The surface this binder covers on Putative STAG3-like protein 2, from Boreoeutheria, is a set of helices and adjoining loops where aromatic side chains lie among charged ones. The binder is a helical minibinder of 80 residues.

Target sequence: MIFSMLRKLPKVTCRDVLPEIRAICIEEIGCWMQSYSTSFLTDSYLKYIGWTLHDKHREVRVKCVKALKGLYGNRDLTARLELFTGRFKDWMVSMIVDREYSVAVEAVRLLILILKNMEGVLMDVDCESVYPIV

Starting binder sequence: ERKYTAKEFAQFLIRQLQNMIDYLEETGDDDEEEYRLLKRNLKKVKKAKKNGDPNLKEIVIEVFEALGFMTEFAEDYFED

Folding the sequences together gives this model.
Amino acid sequence: MIFSMLRKLPKVTCRDVLPEIRAICIEEIGCWMQSYSTSFLTDSYLKYIGWTLHDKHREVRVKCVKALKGLYGNRDLTARLELFTGRFKDWMVSMIVDREYSVAVEAVRLLILILKNMEGVLMDVDCESVYPIV
Amino acid sequence: ERKYTAKEFAQFLIRQLQNMIDYLEETGDDDEEEYRLLKRNLKKVKKAKKNGDPNLKEIVIEVFEALGFMTEFAEDYFED
């Protein structure tokens, strides 16, 4: 019952029409994955981050990037990020040209953490294949 | 700053939608509404690109709207 409710709550709130609710949901999921990584750092929770990387609202996108920075900044967690990284790396890289400067800057900082803490991952993508338009 | 054809951007989008679909399949989340939405929109973009649809740009923007993505990301890259 409790795990079923916890699984359903992000599904509803990360899709909420109100961007404030979506942003809070993403922030909380990020906190859960960092604080209780054994239980919550799973692909089933990471998918909510991946879906909202290009959300319509800047605050949601900022929360996505900050949640990922908290994860990629911890080398003990990066092994569990491997599948997500492989599927979403180009999507994450494309955020460096985000129209909102604050989002783009945070996205660059995220990519630096990925380069630093996940050796060789971004070296599989050159500028032509990683850049969203080339 | 480079500008890209609708066909080039559509190919990038097809890759990303396929990656998201593959992720949901690999994680056992392929019974989600998001999965069905991704598959429908992937098919739409692939068909339009394959057929050389003159409205490919509009179709890409419609897909961004349907998936809740920031349409300005696509719109900013379609000049020329």
């Amino acid at each position: 019952m409790i795990f079923s409710m916890l699984r359903k709550l992000p599904k509803v709130t990360c899709r909420d029409v109100l961007p404030e609710i979506r942003a809070i949901c993403i922030e909380e999921i990020g906190c859960w994955m960092q604080s209780y990584s054994t239980s919550f750092l799973t692909d089933s929770y990471l998918k909510y981050i991946g879906w909202t990387l290009h959300d319509k609202h800047r605050e949601v996108r900022v929360k996505c990037v900050k949640a990922l920075k908290g994860l990629y900044g911890n080398r003990d967690l990066t092994a569990r990020l491997e599948l997500f990284t492989g599927r979403f790396k180009d999507w994450m890289v494309s955020m460096i040209v985000d129209r909102e400067y604050s989002v783009a800057v945070e996205a660059v900082r995220l990519l630096i953490l990925i380069l630093k803490n996940m050796e060789g991952v971004l070296m599989d993508v050159d500028c032509e294949s990683v850049y969203p338009i080339v | 700053e480079r500008k890209y054809t609708a066909k080039e951007f559509a190919q990038f989008l097809i890759r990303q939608l396929q990656n998201m679909i593959d992720y949901l399949e690999e994680t056992g989340d392929d019974d989600e509404e998001e999965y069905r939405l991704l598959k429908r929109n992937l098919k739409k973009v692939k068909k339009a690109k394959k057929n050389g649809d003159p409205n490919l740009k509009e179709i890409v923007i419609e897909v961004f709207e349907a998936l809740g993505f920031m349409t300005e990301f696509a719109e900013d890259y379609f000049e020329d």

All structures and binding effects here are computed rather than measured, with each verdict drawn from a model's assessment of the predicted interface. Each candidate is compared with the baseline, the best design so far. Residues belong to the binder unless marked as the target's.

## Candidate 1: Y23F

Y23, in helix 1, nestles among target K47, L83, F84, R87 and F88 and hydrogen-bonds to target D43. Is predicted binding weaker or stronger with Y23F?

Result: Neither, so the baseline stays. F23 keeps the packing without the hydrogen bonds, which suggests that the hydroxyl adds little.

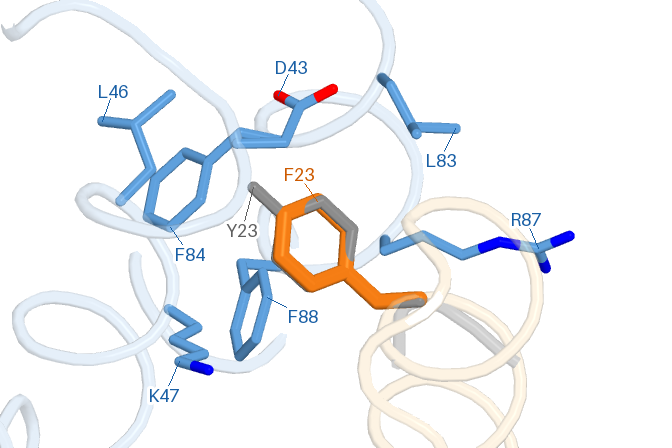
Y23F near target D43, K47, F84 and F88, with the old side chain gray, the new one orange and target residues blue. Dashes in these pictures mark polar contacts in a single prediction; only those that persist from model to model count as bonds in the text.

## Candidate 2: Q16F, N19E, Y23H

Along helix 1, Q16 touches target W91, N19 hydrogen-bonds to target R87, and Y23 sits against target F84 and F88. With Q16F, N19E and Y23H, does the binder retain less predicted affinity than the baseline?

Result: Yes, far less, and the changes are dropped. The model cannot place this binder reliably, so contacts cannot explain the loss, and no single change can be blamed.

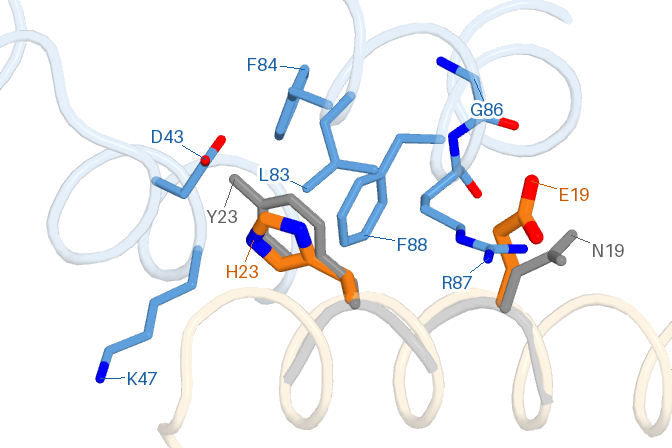
Y23H and N19E, overlaid on the baseline's pose, near target D43, F84, R87 and F88.

## Candidate 3: F69E

F69, in the loop between helices 3 and 4, rests against target H54 and W91. Would F69E hurt how the binder sticks?

Result: Yes, it is predicted to hurt badly, so F69 stays. The binder's placement becomes uncertain. Plausibly, a carboxylate is a poor substitute for a ring between aromatic neighbors.

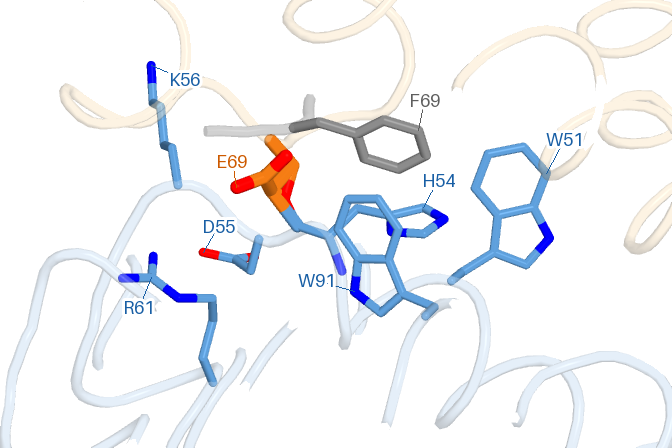
F69E near target W51, H54 and W91.

## Candidate 4: F69W

F69W enlarges that same ring beside target H54 and W91. Is this candidate predicted to bind more strongly?

Result: Yes, it appears to, and it becomes the baseline. W69 keeps the packing and hydrogen-bonds to the backbone of target W51, while E34 loses its salt bridge to target R15. The broader ring and its NH donor probably account for the gain.

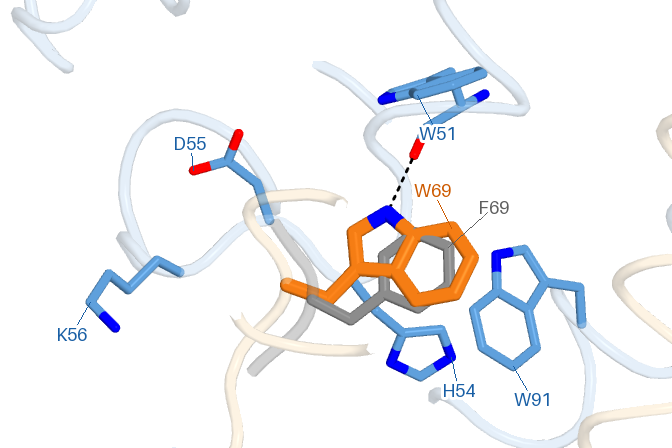
F69W near target W51, H54 and W91.

## Candidate 5: D76Q

D76, in helix 4, forms a salt bridge with target R99. Would D76Q be a gain or a loss for binding?

Result: Neither one is predicted, so D76 stays. Q76 only grazes target V97, while E72 takes up a bridge with target R99 and may compensate.

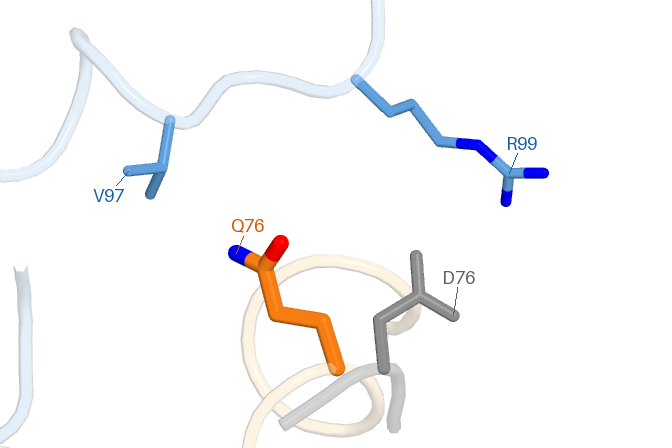
D76Q near target V97 and R99.

## Candidate 6: W69Y

Loop residue W69 lies against target H54 and W91 and bonds to the backbone of target W51. Is modelled binding weaker or stronger with W69Y?

Result: Much weaker, so W69 stays. Y69 keeps the packing partners, but both it and L67 lack their former hydrogen bonding to target W51. Tyrosine probably cannot match the indole's shape or donor position.

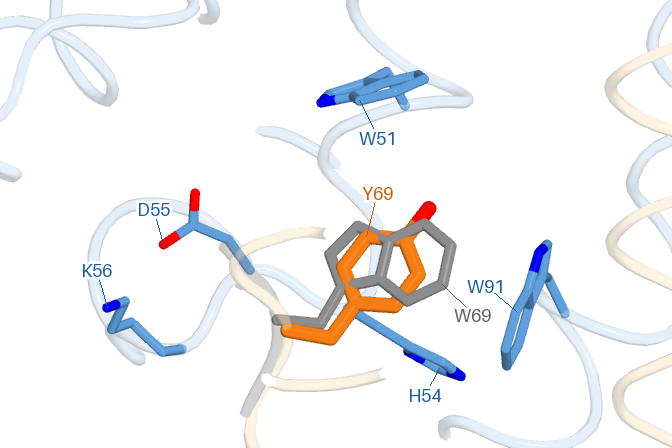
W69Y near target W51, H54 and W91.

## Candidate 7: T27M

T27, in helix 1, touches target D43. Does the T27M candidate retain less predicted affinity than the baseline?

Result: No, about the same, and T27 stays. M27 also reaches target K47, but L24 and D29 stop packing there, and D29 loses its hydrogen bond to target S44. These shifts may cancel out.

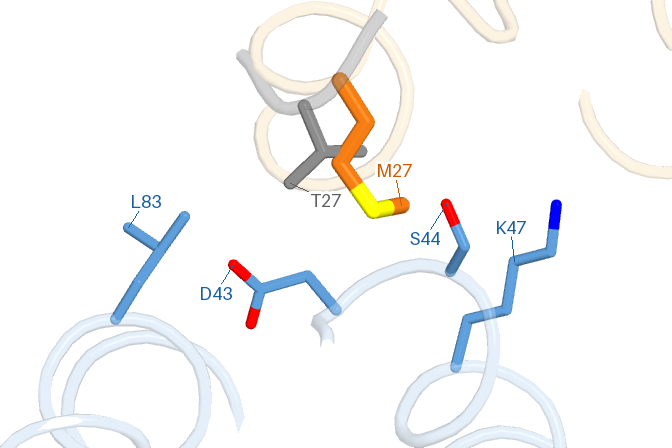
T27M near target D43, S44 and K47.

## Candidate 8: L67Y

L67, in helix 3, leans on target W51, and its backbone hydrogen-bonds to target R15 and W51. Would L67Y hurt binding?

Result: Yes, it is predicted to hurt, so L67 stays. Y67 makes no lasting target contact, and F73 leaves target W91 and S94, although F9 and F12 reach target P132. The bulkier ring may fit poorly and shift the binder.

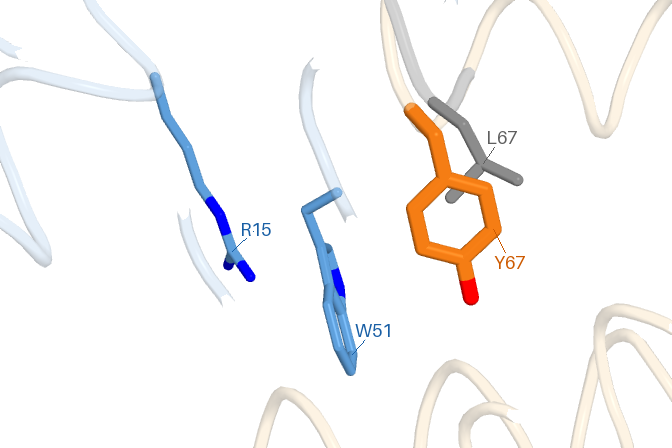
L67Y near target R15 and W51.

## Candidate 9: E26M

E26, in helix 1, touches target L83 and forms a salt bridge with target R87. Is the E26M candidate predicted to bind more strongly?

Result: No, it appears comparable, and E26 stays. M26 lies against the same residues, so nonpolar contact may make up for the lost bridge.

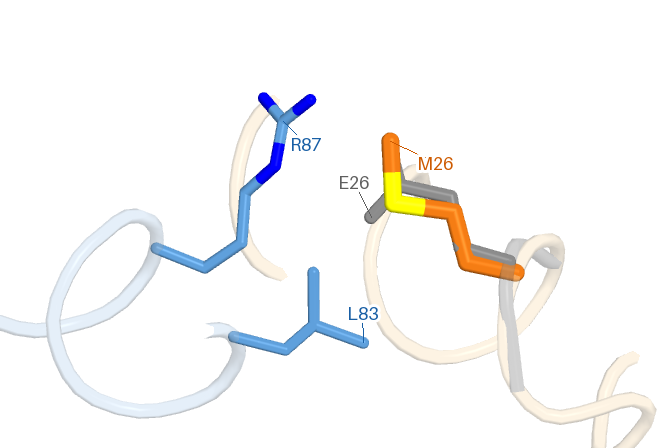
E26M near target L83 and R87.

## Candidate 10: D29S

D29, in the loop after helix 1, hydrogen-bonds to target S44 and pairs with the charge of target K47. Would D29S be a gain or a loss for binding?

Result: Neither one, by prediction, so D29 stays. S29 merely rests against target K47. New salt bridges from E34 to target R15 and from E72 to target R99 may offset the lost bonds.

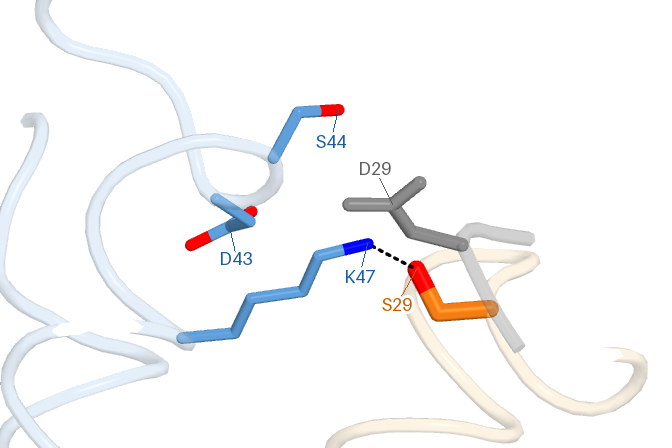
D29S near target D43, S44 and K47.

## Candidate 11: M70D

M70, in the loop before helix 4, touches target R61 and shares a backbone hydrogen bond with target H54. Is predicted binding weaker or stronger with M70D?

Result: Stronger, and this becomes the baseline. D70 keeps the backbone bond and forms salt bridges with target R61 and R99, though it sits near the like charge of target D98. A short polar side chain probably suits this charged patch better than methionine.

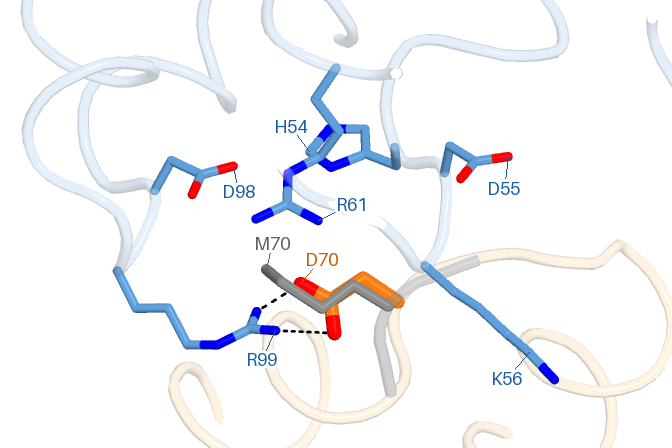
M70D near target H54, R61, D98 and R99.

## Candidate 12: R2K, Y4D, F73D

Near the N-terminus, R2 and Y4 brush target I133 and V130 respectively, while F73 in helix 4 covers target H54 and S94. With R2K, Y4D and F73D, does the binder retain less predicted affinity?

Result: Yes, far less, and the changes are dropped. K2 and D4 have no stable contacts. D73 pairs with target R99 but lies near target D98, and Y77 leaves target V97. Trading a ring for an acid is a plausible cause, though no change is tested alone.

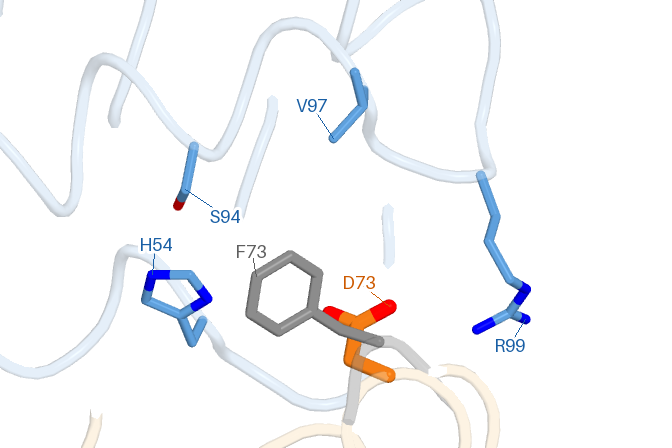
F73D near target H54, S94, V97 and R99.

## Candidate 13: E1G, E34M, D70N

Terminal E1 has no regular partner, E34 in helix 2 bonds to target R15 and W51, and loop residue D70 bridges to target R61 and R99. Would E1G, E34M and D70N together hurt binding?

Result: No, they are predicted to help, and all enter the baseline. G1 stays free, M34 lies against target K47 and W51, and L37 and L67 regain contact with target W51. N70 keeps the backbone bond to target H54 and touches target R61, shedding the salt bridges but also the repulsion from target D98. Better nonpolar packing and charge relief may both contribute, but their shares are unknown.

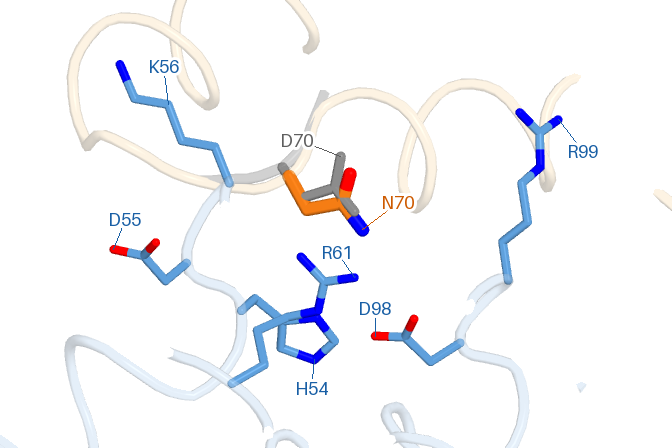
D70N near target H54, R61, D98 and R99.

## Candidate 14: Y23F, M34E, N70G

Y23 hydrogen-bonds to target D43, M34 touches target K47 and W51, and N70 meets target R61. Is a candidate with Y23F, M34E and N70G predicted to bind more strongly?

Result: No, it appears to bind more weakly and is set aside. F23 keeps only its packing, E34 touches target W51 and bridges to target R15, and G70 keeps only the backbone bond. Y23F alone is neutral in an earlier baseline, which tentatively points to position 34, position 70 or both.

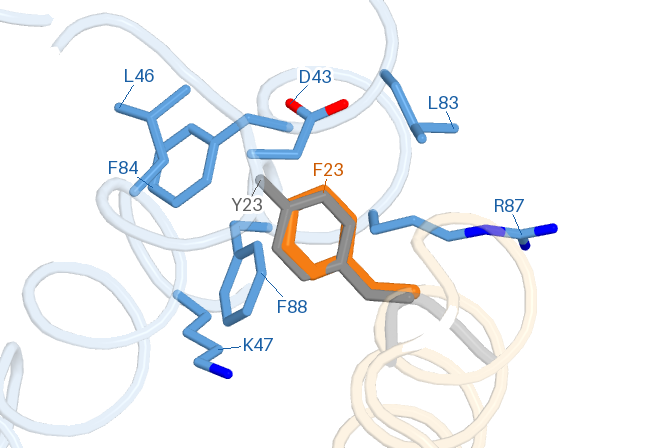
Y23F near target D43, K47, F84 and F88.

## Candidate 15: E72D

E72, in helix 4, forms a salt bridge with target R99. Would E72D be a gain or a loss for binding?

Result: Neither one is expected, so E72 stays. The shorter D72 touches target R99 without the bridge, and D76 may supply enough charge pairing there.

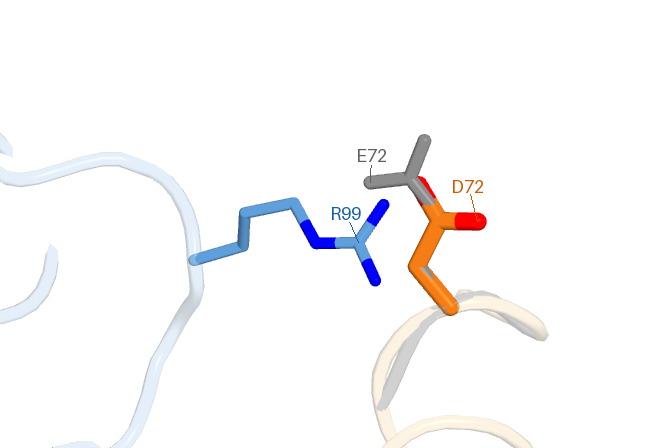
E72D near target R99.

## Candidate 16: R15Q, E33Q, M34A

The binder's R15, in helix 1, skims target D90. In helix 2, E33 brushes the target's own R15, and M34 rests on target K47 and W51. Is predicted binding weaker or stronger with R15Q, E33Q and M34A?

Result: Neither, so the baseline stands. Q15 has no lasting contact, Q33 meets target V12 and T13, and A34 touches target V12 and W51. These new contacts may balance losses in helix 1, including the bond from N19 to target R87.

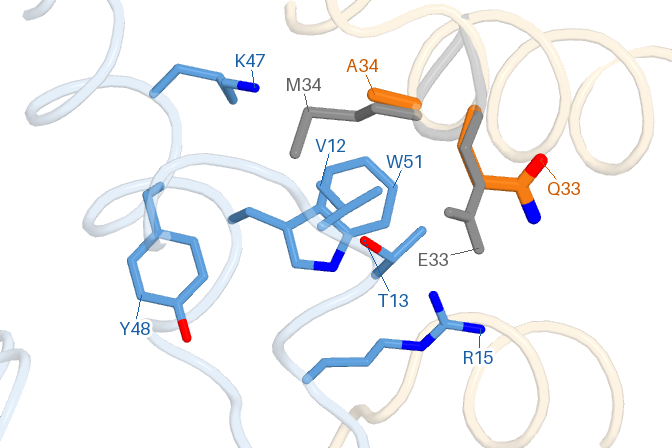
M34A and E33Q near target V12, T13, R15 and W51.

## Candidate 17: R2M

R2, in the N-terminal loop, makes glancing contact with target P132 and I133. Does the R2M candidate retain less predicted affinity?

Result: No, about the same, and R2 stays. M2 finds no regular partner, but there is probably little to lose at this edge.

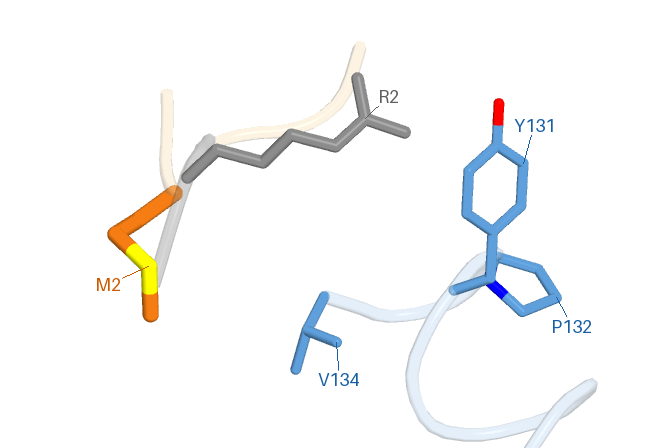
R2M near target Y131, P132 and V134.

## Candidate 18: D22Q

D22, in helix 1, forms a salt bridge with target R87. Would D22Q hurt binding?

Result: No, no real effect is predicted, and D22 stays. Q22 still touches target R87, though the bridge and the hydrogen bond from N19 disappear. E26 may satisfy that arginine well enough.

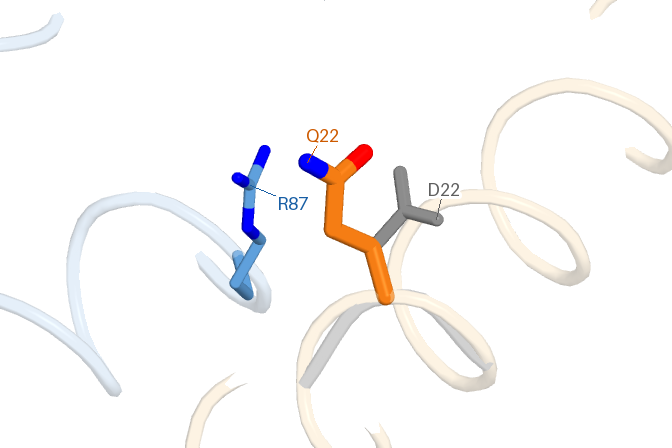
D22Q near target R87.

## Candidate 19: D31E

D31, in the loop before helix 2, forms salt bridges with target R15 and K47. Is the D31E candidate predicted to bind more strongly?

Result: No, it appears comparable, so D31 stays. E31 touches target K47 without the bridges. Meanwhile E33 reaches target K11, and M34 and L37 reach target P10, perhaps making up the difference.

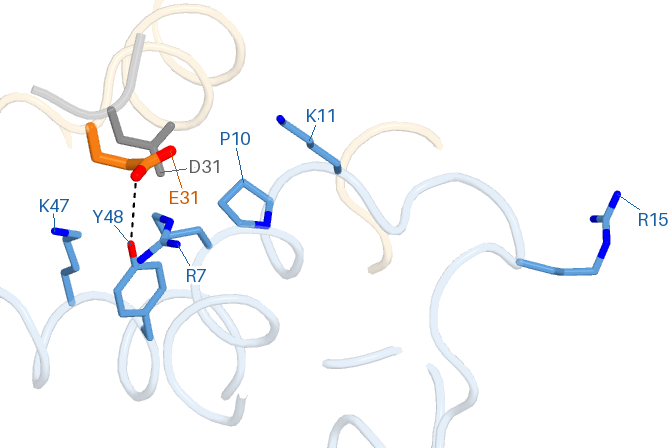
D31E near target P10, K11, R15 and K47.

## The best design and what the predictions favor

Candidate 13 is the best overall. It differs from the start by E1G, E34M, F69W and M70N, and it is predicted to bind far better, through a confidently modelled interface.

Final binder sequence: GRKYTAKEFAQFLIRQLQNMIDYLEETGDDDEEMYRLLKRNLKKVKKAKKNGDPNLKEIVIEVFEALGWNTEFAEDYFED

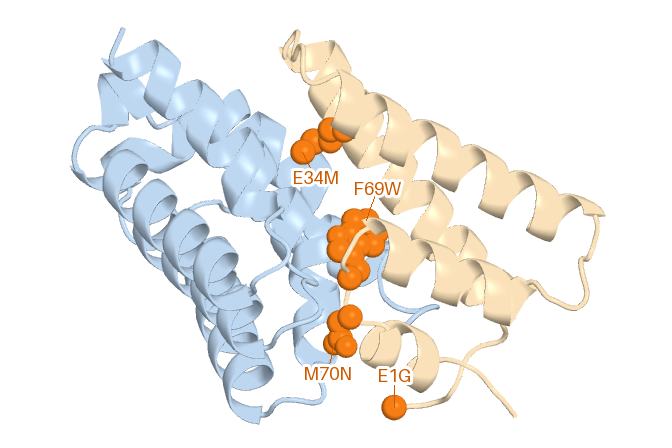
The whole final complex, with the target pale blue, the binder pale orange and side chains that differ from the start as orange spheres.

The clearest predicted preference is for tryptophan at binder position 69, against target H54 and W91 and bonded to the backbone of target W51. Beside it, the predictions favor leucine over tyrosine at 67 and a short polar residue at 70, where aspartate beats methionine and the best design carries asparagine.

The favored interface also keeps aromatic rings at 23, against target F84 and F88, and at 73, against target H54 and S94, with nonpolar side chains from helix 2 around target W51. The case for needing these rests on combined changes, so it is less certain. Individual salt bridges from positions 22, 26, 29, 31, 72 and 76 appear negotiable.

The predictions argue against glutamate or tyrosine at 69 and tyrosine at 67. More tentatively, they discourage histidine at 23, glycine at 70 and an acid at 73, close to target D98.